The target was a DNA-binding transcriptional regulator from Coprobacillaceae, with an XRE-family helix-turn-helix domain.

Target sequence: MYNNFNLRIGQYLKNARKKNGLTQEELGKMIGKSKAWYVDIERGKNNLYFSDAKSLCEALNIDINELAKYAGGNDFHPKK

Starting antibody Fv, numbered sequentially along each chain: VH: QVQLQQSGPGLVKPSQTLSLTCAISGDSVSTIRAFWNWIRQSPSRGLEWLGRIFYSSRWLNDYALSVKSRITINPDTSKNQFSLQLNSVTPEDTAVYYCARRRYVNGRLSVIWGQGTLVTVSS VL: DIQMTQSPSSLSASVGDRVTITCRASQTVDYYLAWYQQKPGKAPKLLIYAATSLQSGVPSRFSGSGSGTDFTLTISSLQPEDFATYYCQQWFSGITFGQGTKVEIK

A model of the two together, with the target as the first chain:
Amino acid sequence: MYNNFNLRIGQYLKNARKKNGLTQEELGKMIGKSKAWYVDIERGKNNLYFSDAKSLCEALNIDINELAKYAGGNDFHPKK
Amino acid sequence: QVQLQQSGPGLVKPSQTLSLTCAISGDSVSTIRAFWNWIRQSPSRGLEWLGRIFYSSRWLNDYALSVKSRITINPDTSKNQFSLQLNSVTPEDTAVYYCARRRYVNGRLSVIWGQGTLVTVSS
Amino acid sequence: DIQMTQSPSSLSASVGDRVTITCRASQTVDYYLAWYQQKPGKAPKLLIYAATSLQSGVPSRFSGSGSGTDFTLTISSLQPEDFATYYCQQWFSGITFGQGTKVEIK
Repeated sequence: MYNNFNLRIGQYLKNARKKNGLTQEELGKMIGKSKAWYVDIERGKNNLYFSDAKSLCEALNIDINELAKYAGGNDFHPKK
Repeated sequence: QVQLQQSGPGLVKPSQTLSLTCAISGDSVSTIRAFWNWIRQSPSRGLEWLGRIFYSSRWLNDYALSVKSRITINPDTSKNQFSLQLNSVTPEDTAVYYCARRRYVNGRLSVIWGQGTLVTVSS
Repeated sequence: DIQMTQSPSSLSASVGDRVTITCRASQTVDYYLAWYQQKPGKAPKLLIYAATSLQSGVPSRFSGSGSGTDFTLTISSLQPEDFATYYCQQWFSGITFGQGTKVEIK
């Protein structure tokens, strides 16, 4: 089930994962999830529970508040 | 600058356990998103990845299927080291053994290797 | 288990030649492919990562191309110090190396 909030979460996580040189499989394992589960999060297919968002942000060394801000679009600026 | 210094015996008898240690300077073995690997090389098998450990809330490992039943890789955070134990060795385990750290630093891949240790399995 | 097949197994070339080494994966590794150079008695040295990205301090005559299953390392003008064995390595799923390509200077 897609929505703009979930799509933006997926975009943010994908960028952070690539900056850390991690595969989707590696990141899934780091937080106790399957590769398939994480792939669906990056595609914006499934809702992300807060506990999982916290784990992902810790694994990726990113600020959960910045993730939430980006996903909500509160300071939505052209990123290009 | 990160350096990896290997230690351990160069001769092991068949059926015994091969044990090597990799000491780390300039980084912590528990650094999140760093992968700590053991790799070996022989004329007959080439480069062969054996396994790795890494820390993410807890210690995690991945082992190559070819050695999964015989291998253990452990961290030692107090000494800032990680170790390789390979049980029930045969002459086919004779190789140069390397430890290596894989990590992205500032968006670029960094792979740091230990100096290598020749381990001969022989009676 | 992803098998990595390099070709050729060895080659001889002259200083100044363009050298091409290929690496084929048994299934997609996306861009998670590295190239290493190894000289006798030394650990492998990373040349190229993420299929095409040149490692810091590596001469620009080295380049990598490809994605998915077919990858190429190119040395545009072979130098005497490039006499070595070259390995590809994937890290998409597990970690596996190619069997190596020995480059000999004629």

Every structure, and every gain, loss or tie in binding, was computed rather than measured.

The first design carried heavy-chain p.Phe54His + p.Gly107Asp. Phe54, in CDR-H2, had rested against target Lys29 and Met30, while Gly107, in CDR-H3, had grazed target Lys19. With these replacements, the antibody was predicted to bind far worse. Asp107 formed a backbone hydrogen bond with Lys19, but His54 kept only Met30, and heavy-chain Ser56 lost its hydrogen bond to that methionine's backbone. A smaller, more polar ring probably suited these long side chains poorly. Neither replacement was kept.

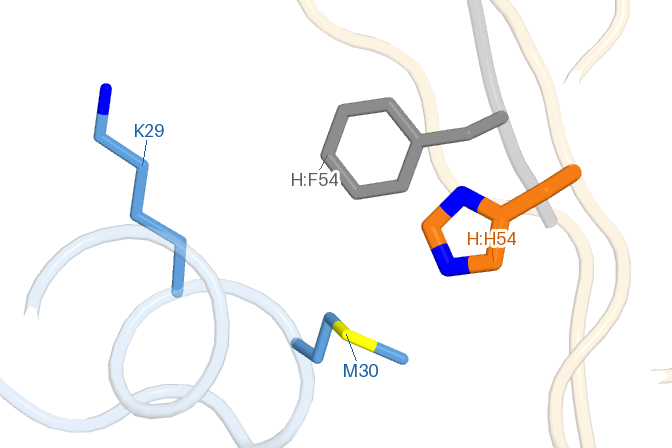
Heavy-chain p.Phe54His beside target Lys29 and Met30, with the old side chain gray, the new one orange and target residues blue. Only one of the repeated predictions is pictured each time, with dashes for its possible hydrogen bonds; the text follows the consensus of the predictions, so the two can differ.

Next came heavy-chain p.Arg58Phe + light-chain p.Ser93Ala. Arg58, in CDR-H2, had brushed target Lys29, Met30 and Gly32, and Ser93, in CDR-L3, had brushed target Glu25. Relative to the best design so far, still the starting antibody, predicted binding deteriorated sharply. No reliable complex emerged, and the faint original contacts did not explain so large a loss.

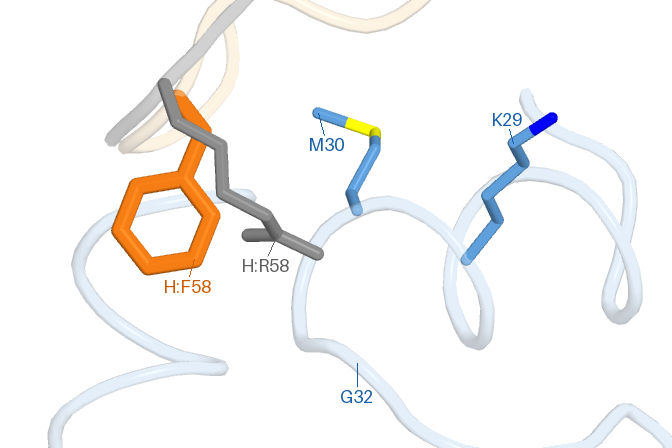
Heavy-chain p.Arg58Phe, overlaid on the earlier pose near target Lys29, Met30 and Gly32.

In heavy-chain p.Arg33Pro + light-chain p.Tyr31Ile, CDR-H1 and CDR-L1 changed together. Arg33 had hydrogen-bonded to target Asn20 and the backbone of target Ala59, and lain against target Asn61; Tyr31 had just reached target Lys18. The modelled consequence was much weaker binding. The antibody could not be placed with confidence. Proline cannot donate hydrogen bonds and restricts the backbone, either of which may have contributed.

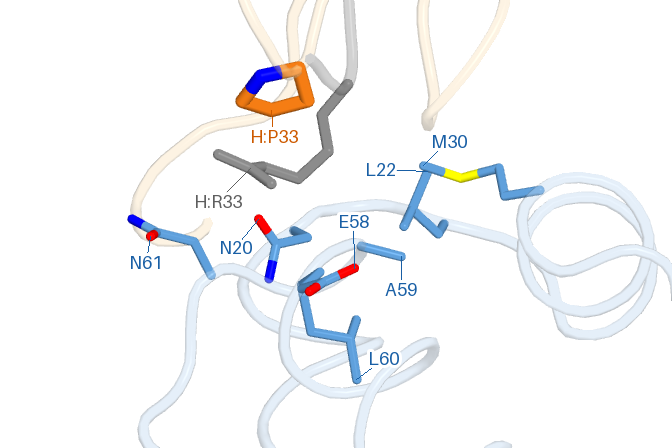
Heavy-chain p.Arg33Pro, overlaid on the earlier pose near target Asn20, Ala59 and Asn61.

Light-chain p.Phe92Gln + p.Ser93Leu altered neighbors in CDR-L3. Phe92 had lightly touched target Thr23 and Lys35, as Ser93 had target Glu25. Once these were replaced, the antibody was expected to bind about equally well. Gln92 skimmed Thr23 and Glu25, and Leu93 skimmed Glu25. These peripheral positions apparently tolerated quite different chemistry, but neither replacement was carried forward.

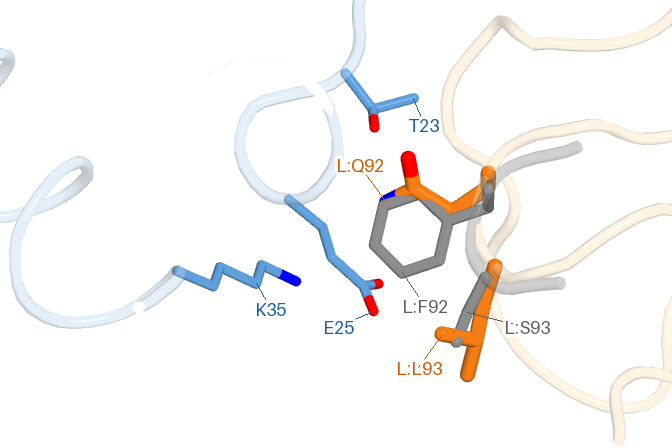
Light-chain p.Phe92Gln + p.Ser93Leu with target Thr23, Glu25 and Lys35.

Heavy-chain p.Ser56Tyr + light-chain p.Ser93Asn replaced two serines. Ser56, in CDR-H2, had nestled against target Met30 and hydrogen-bonded to its backbone, whereas Ser93 had only grazed target Glu25. Against the starting antibody, computed binding fell steeply. There was no dependable pose, but a bulky ring plausibly could not fit where serine had approached the target backbone.

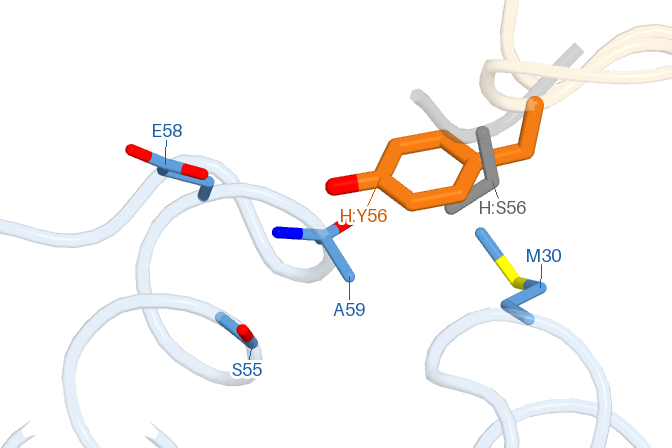
Heavy-chain p.Ser56Tyr with target Met30, Ser55, Glu58 and Ala59.

Another design combined heavy-chain p.Arg33Lys + p.Ser110Glu. Arg33 had spanned target Asn20, Ala59 and Asn61; Ser110, in CDR-H3, had made no lasting contact. The predicted result was a large loss of binding. Lys33 still hydrogen-bonded to Asn20 but lost the other two partners, and Glu110 did not engage the target. Positive charge alone seemed unable to replace arginine's branched hydrogen-bonding group, although an indirect effect of the glutamate remained possible.

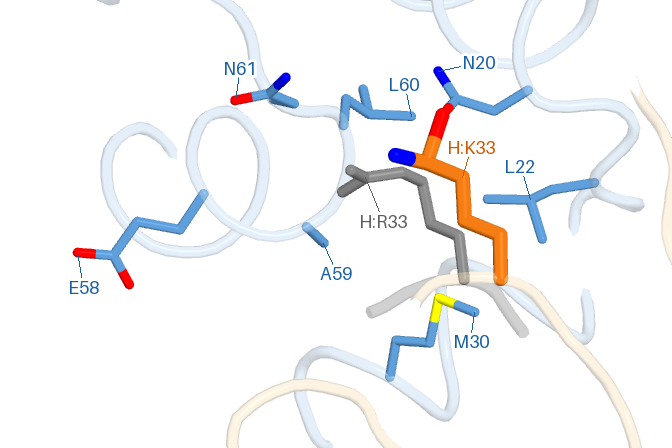
Heavy-chain p.Arg33Lys among target Asn20, Ala59 and Asn61.

Heavy-chain p.Arg102Glu + p.Tyr104Thr both lay in CDR-H3. Arg102 had brushed target Gly21, and Tyr104 had covered target Asn20 and Gly21 at the end of a helix. So altered, the antibody was predicted to bind far less well. No trustworthy arrangement was found. Losing the broad ring, reversing the charge, or both might have been responsible.

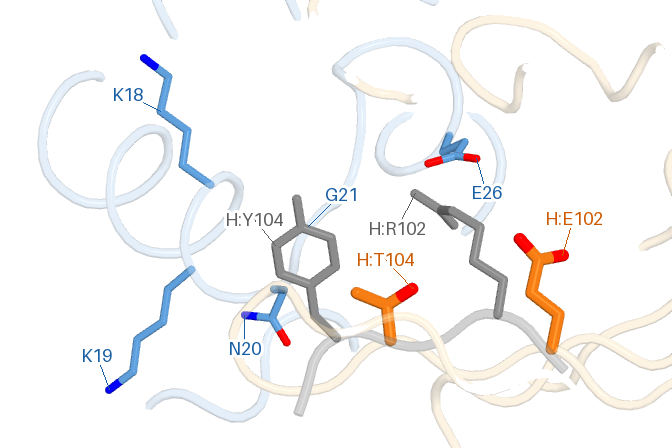
Heavy-chain p.Arg102Glu + p.Tyr104Thr near target Asn20, Gly21 and Glu26.

Heavy-chain p.Phe35Trp + light-chain p.Phe92Tyr enlarged two aromatic residues. Phe35, in CDR-H1, had pressed against target Leu22, and Phe92 had skimmed target Thr23 and Lys35. Relative to the best design so far, modelled binding deteriorated. Trp35 reached target Met30 as well as Leu22, while Tyr92 grazed only Thr23. The contacts gave no clear cause, though the larger ring at position 35 may have fitted less comfortably.

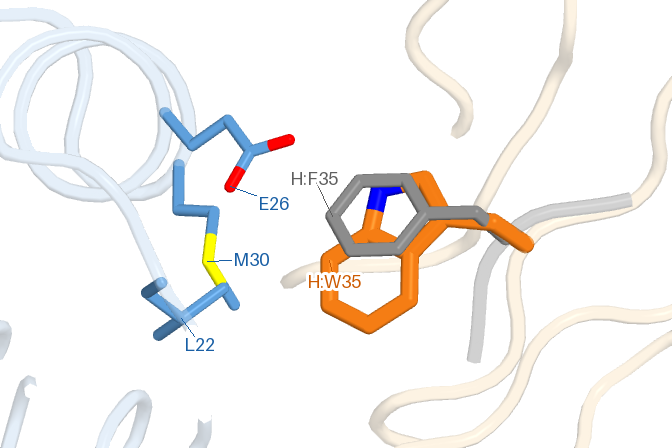
Heavy-chain p.Phe35Trp beside target Leu22, Glu26 and Met30.

The following design bore heavy-chain p.Tyr104Trp + light-chain p.Ile95Leu. Tyr104 had lain over target Asn20 and Gly21; Ile95, in CDR-L3, had lacked a stable target partner. The computed effect was weaker binding. Trp104 retained both contacts, but heavy-chain Phe54 no longer rested on target Met30. Either replacement might have shifted the fit between the binding loops and the target.

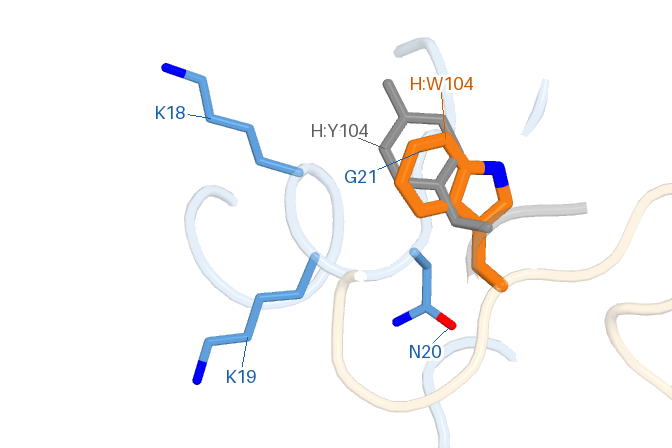
Heavy-chain p.Tyr104Trp with target Lys18, Lys19, Asn20 and Gly21.

Heavy-chain p.Arg33Thr + p.Phe54Leu changed the arginine that met target Asn20, Ala59 and Asn61 and the ring that met target Lys29 and Met30. With both made, the antibody was expected to bind much more weakly. Its position on the target was uncertain. The smaller side chains presumably lacked the reach and surface of the originals.

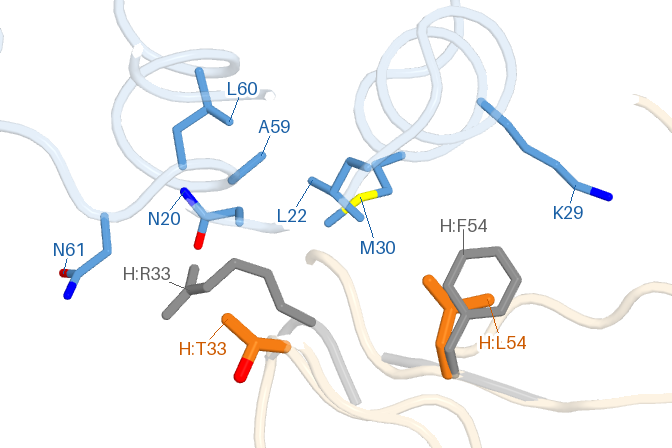
Heavy-chain p.Arg33Thr + p.Phe54Leu, overlaid on the earlier pose near target Asn20, Lys29, Met30 and Ala59.

Heavy-chain p.Arg33Ser + p.Arg58Trp exchanged two arginines. Arg33 had bonded to target Asn20 and Ala59, while Arg58 had loosely touched target Lys29, Met30 and Gly32. Compared with the starting antibody, predicted binding declined greatly. Trp58 settled against target Ile31 and Gly32, and heavy-chain Tyr104 reached target Lys19, but Ser33 held nothing consistently. The added packing apparently could not repay the lost hydrogen bonds.

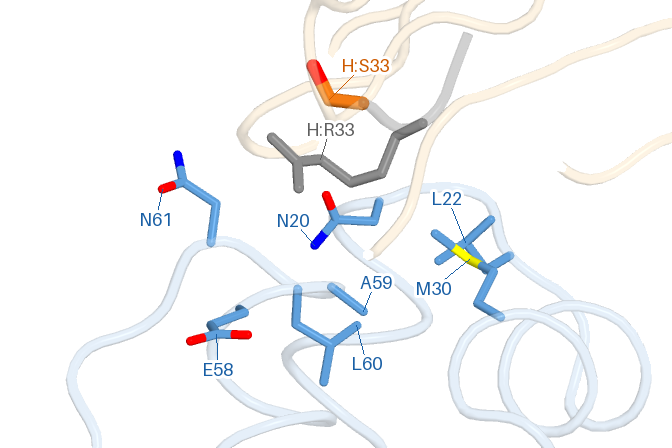
Heavy-chain p.Arg33Ser among target Asn20, Ala59 and Asn61.

Then came heavy-chain p.Tyr104Arg + light-chain p.Tyr32Leu. Tyr104 had covered target Asn20 and Gly21; Tyr32, in CDR-L1, had hydrogen-bonded to target Arg17 and leaned on target Thr23. The modelled outcome was far poorer binding. Arg104 kept only Asn20, and Leu32 only Thr23. A flat ring at the first site and a hydroxyl at the second may both have mattered.

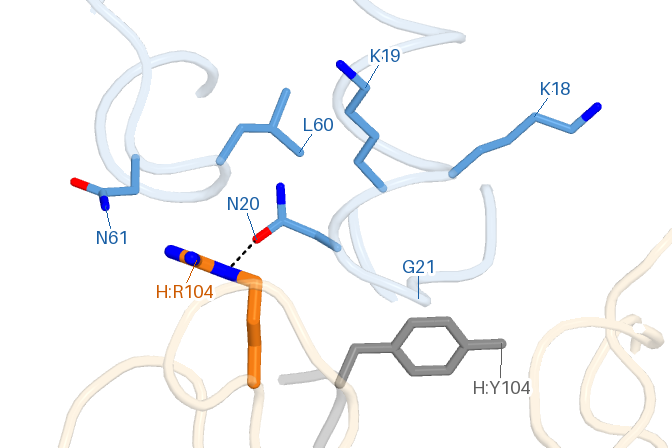
Heavy-chain p.Tyr104Arg near target Lys19, Asn20 and Gly21.

Heavy-chain p.Arg102Tyr + light-chain p.Tyr31Phe involved residues that had made only glancing contact, with target Gly21 and Lys18 respectively. Given these replacements, the antibody was predicted to bind far worse. No convincing complex was obtained, and such slight contacts left the cause unclear.

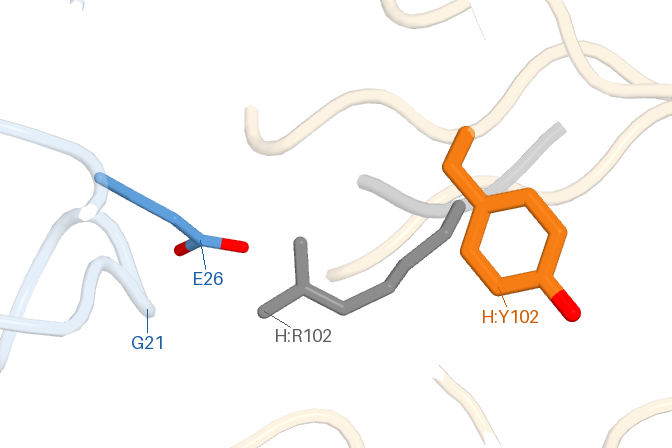
Heavy-chain p.Arg102Tyr with target Gly21 and Glu26.

The next pair was heavy-chain p.Phe35Tyr + p.Asn61Asp. Phe35 had rested on target Leu22, and the backbone of Asn61, in CDR-H2, had hydrogen-bonded to target Lys29. Relative to the starting antibody, computed binding dropped markedly. Asp61 preserved that bond, but Tyr35 only skimmed target Leu22 and Met30, and heavy-chain Ser56 lost its bond to Met30, even as CDR-H3 gained contacts with target Lys19. A hydroxyl was perhaps unwelcome on this hydrophobic patch.

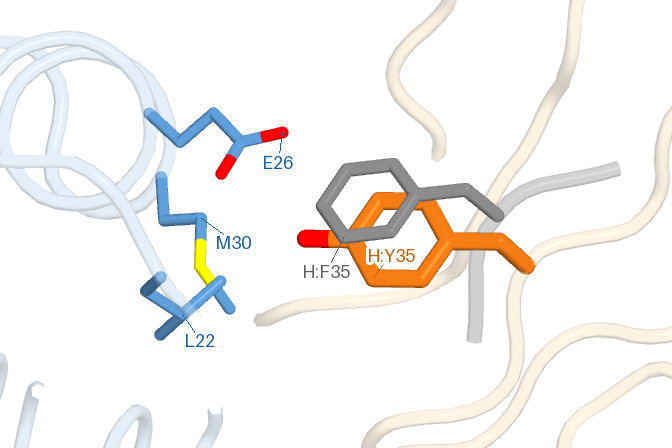
Heavy-chain p.Phe35Tyr beside target Leu22, Glu26 and Met30.

Heavy-chain p.Arg33Leu + p.Ser56Arg changed two hydrogen-bonding residues: Arg33 had engaged target Asn20 and Ala59, and Ser56 target Met30. The expected consequence was a severe loss of binding. The complex could not be modelled reliably. Leucine offered no side-chain hydrogen bonds, and arginine, like tyrosine earlier, was probably too large for position 56.

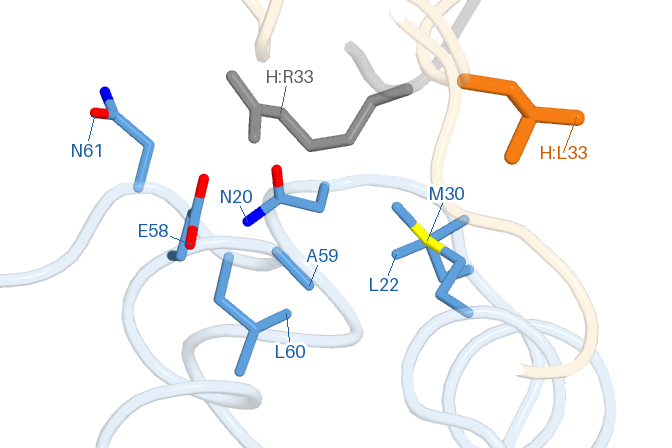
Heavy-chain p.Arg33Leu among target Asn20, Ala59 and Asn61.

Light-chain p.Tyr31Asp + p.Ser93Asn altered residues that had brushed target Lys18 and Glu25 respectively. With these in place, the antibody was predicted to bind better. Asp31 formed a salt bridge with Lys18, as did the neighboring light-chain Asp30, while Asn93 still only grazed Glu25. Charge pairing was the likeliest explanation, although p.Tyr31Asp was not tested alone. Both replacements were carried forward in the new best design so far.

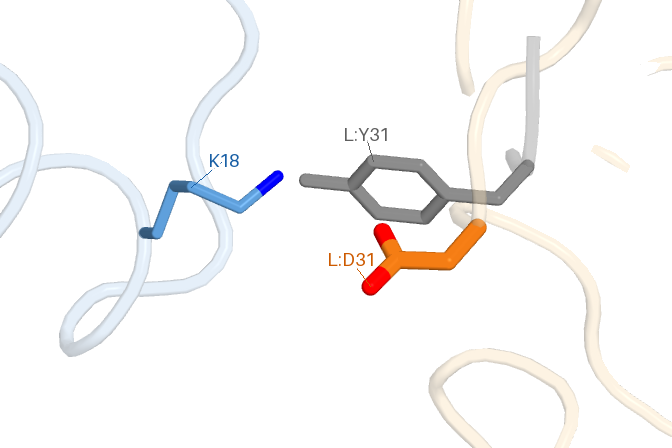
Light-chain p.Tyr31Asp beside target Lys18.

That design then received heavy-chain p.Phe54Arg + p.Leu60Trp, both in CDR-H2. Phe54 had lain against target Met30, and Leu60 against target Lys29. Relative to its parent, modelled binding deteriorated greatly. No credible pose remained. Arginine may have matched the methionine poorly, and tryptophan may have crowded the lysine. Both were discarded.

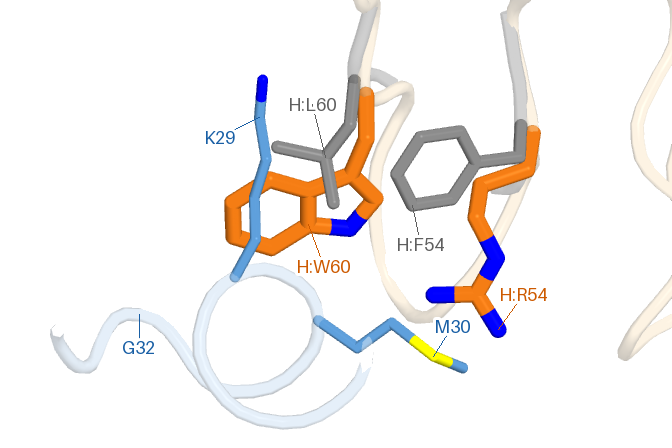
Heavy-chain p.Phe54Arg + p.Leu60Trp, overlaid on the earlier pose near target Lys29, Met30 and Gly32.

Heavy-chain p.Ile32Ala + light-chain p.Phe92Gly were made on the same parent. Ile32, in CDR-H1, had just reached target Ala59, and Phe92 target Thr23. The computed effect was stronger binding, and both were kept. Ala32 had no lasting contact, Gly92 still grazed Thr23, and heavy-chain Phe35 gained target Met30. Light-chain Asp30 lost its salt bridge, and light-chain Tyr32 a contact with target Leu22. Trimming peripheral bulk may have let the center settle, but the contacts did not establish this.

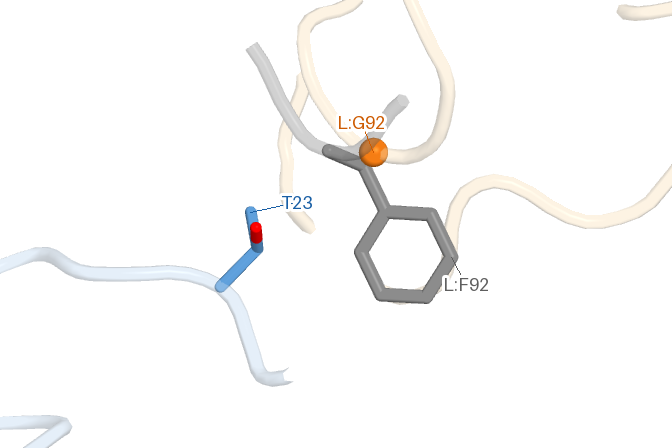
Light-chain p.Phe92Gly beside target Thr23.

The best design overall thus carried heavy-chain p.Ile32Ala and light-chain p.Tyr31Asp + p.Phe92Gly + p.Ser93Asn. It was predicted to bind better than the starting antibody, through a confidently modelled interface.

Its sequence: VH: QVQLQQSGPGLVKPSQTLSLTCAISGDSVSTARAFWNWIRQSPSRGLEWLGRIFYSSRWLNDYALSVKSRITINPDTSKNQFSLQLNSVTPEDTAVYYCARRRYVNGRLSVIWGQGTLVTVSS VL: DIQMTQSPSSLSASVGDRVTITCRASQTVDDYLAWYQQKPGKAPKLLIYAATSLQSGVPSRFSGSGSGTDFTLTISSLQPEDFATYYCQQWGNGITFGQGTKVEIK

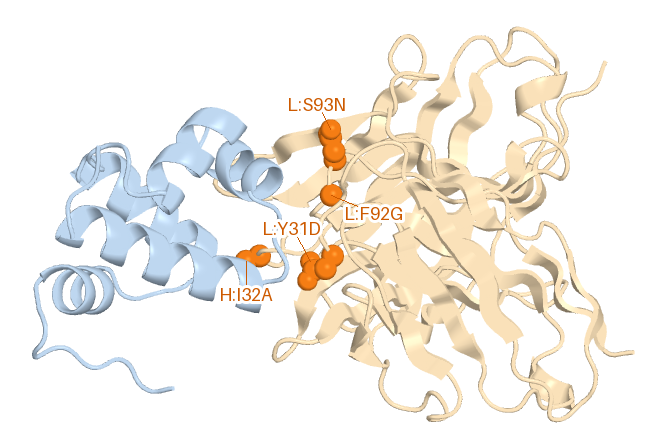
The whole final complex, with the target pale blue, the antibody pale orange and side chains differing from the start as orange spheres.

The predictions favored preserving the heavy-chain core, though paired replacements left individual contributions uncertain. It comprised Arg33 reaching target Asn20, Ala59 and Asn61; nonpolar Phe35 and Phe54 around target Leu22, Lys29 and Met30; small, hydrogen-bonding Ser56 at the Met30 backbone; and aromatic Tyr104 over target Asn20 and Gly21. Heavy-chain Arg52 and Asp62 supplied opposite charges for target Glu26 and Lys29, with heavy-chain Leu60 alongside that lysine. In the final model, heavy-chain Arg58 and Arg102 hydrogen-bonded to the target backbone, and light-chain Tyr32 to target Arg17.

Predicted gains came at the rim, in designs with an acidic light-chain residue 31 near target Lys18 and smaller residues at heavy-chain 32 and light-chain 92. The predictions disfavored designs that replaced heavy-chain Arg33, Arg58 or Arg102, enlarged Ser56, or changed the size or polarity of the central aromatic rings.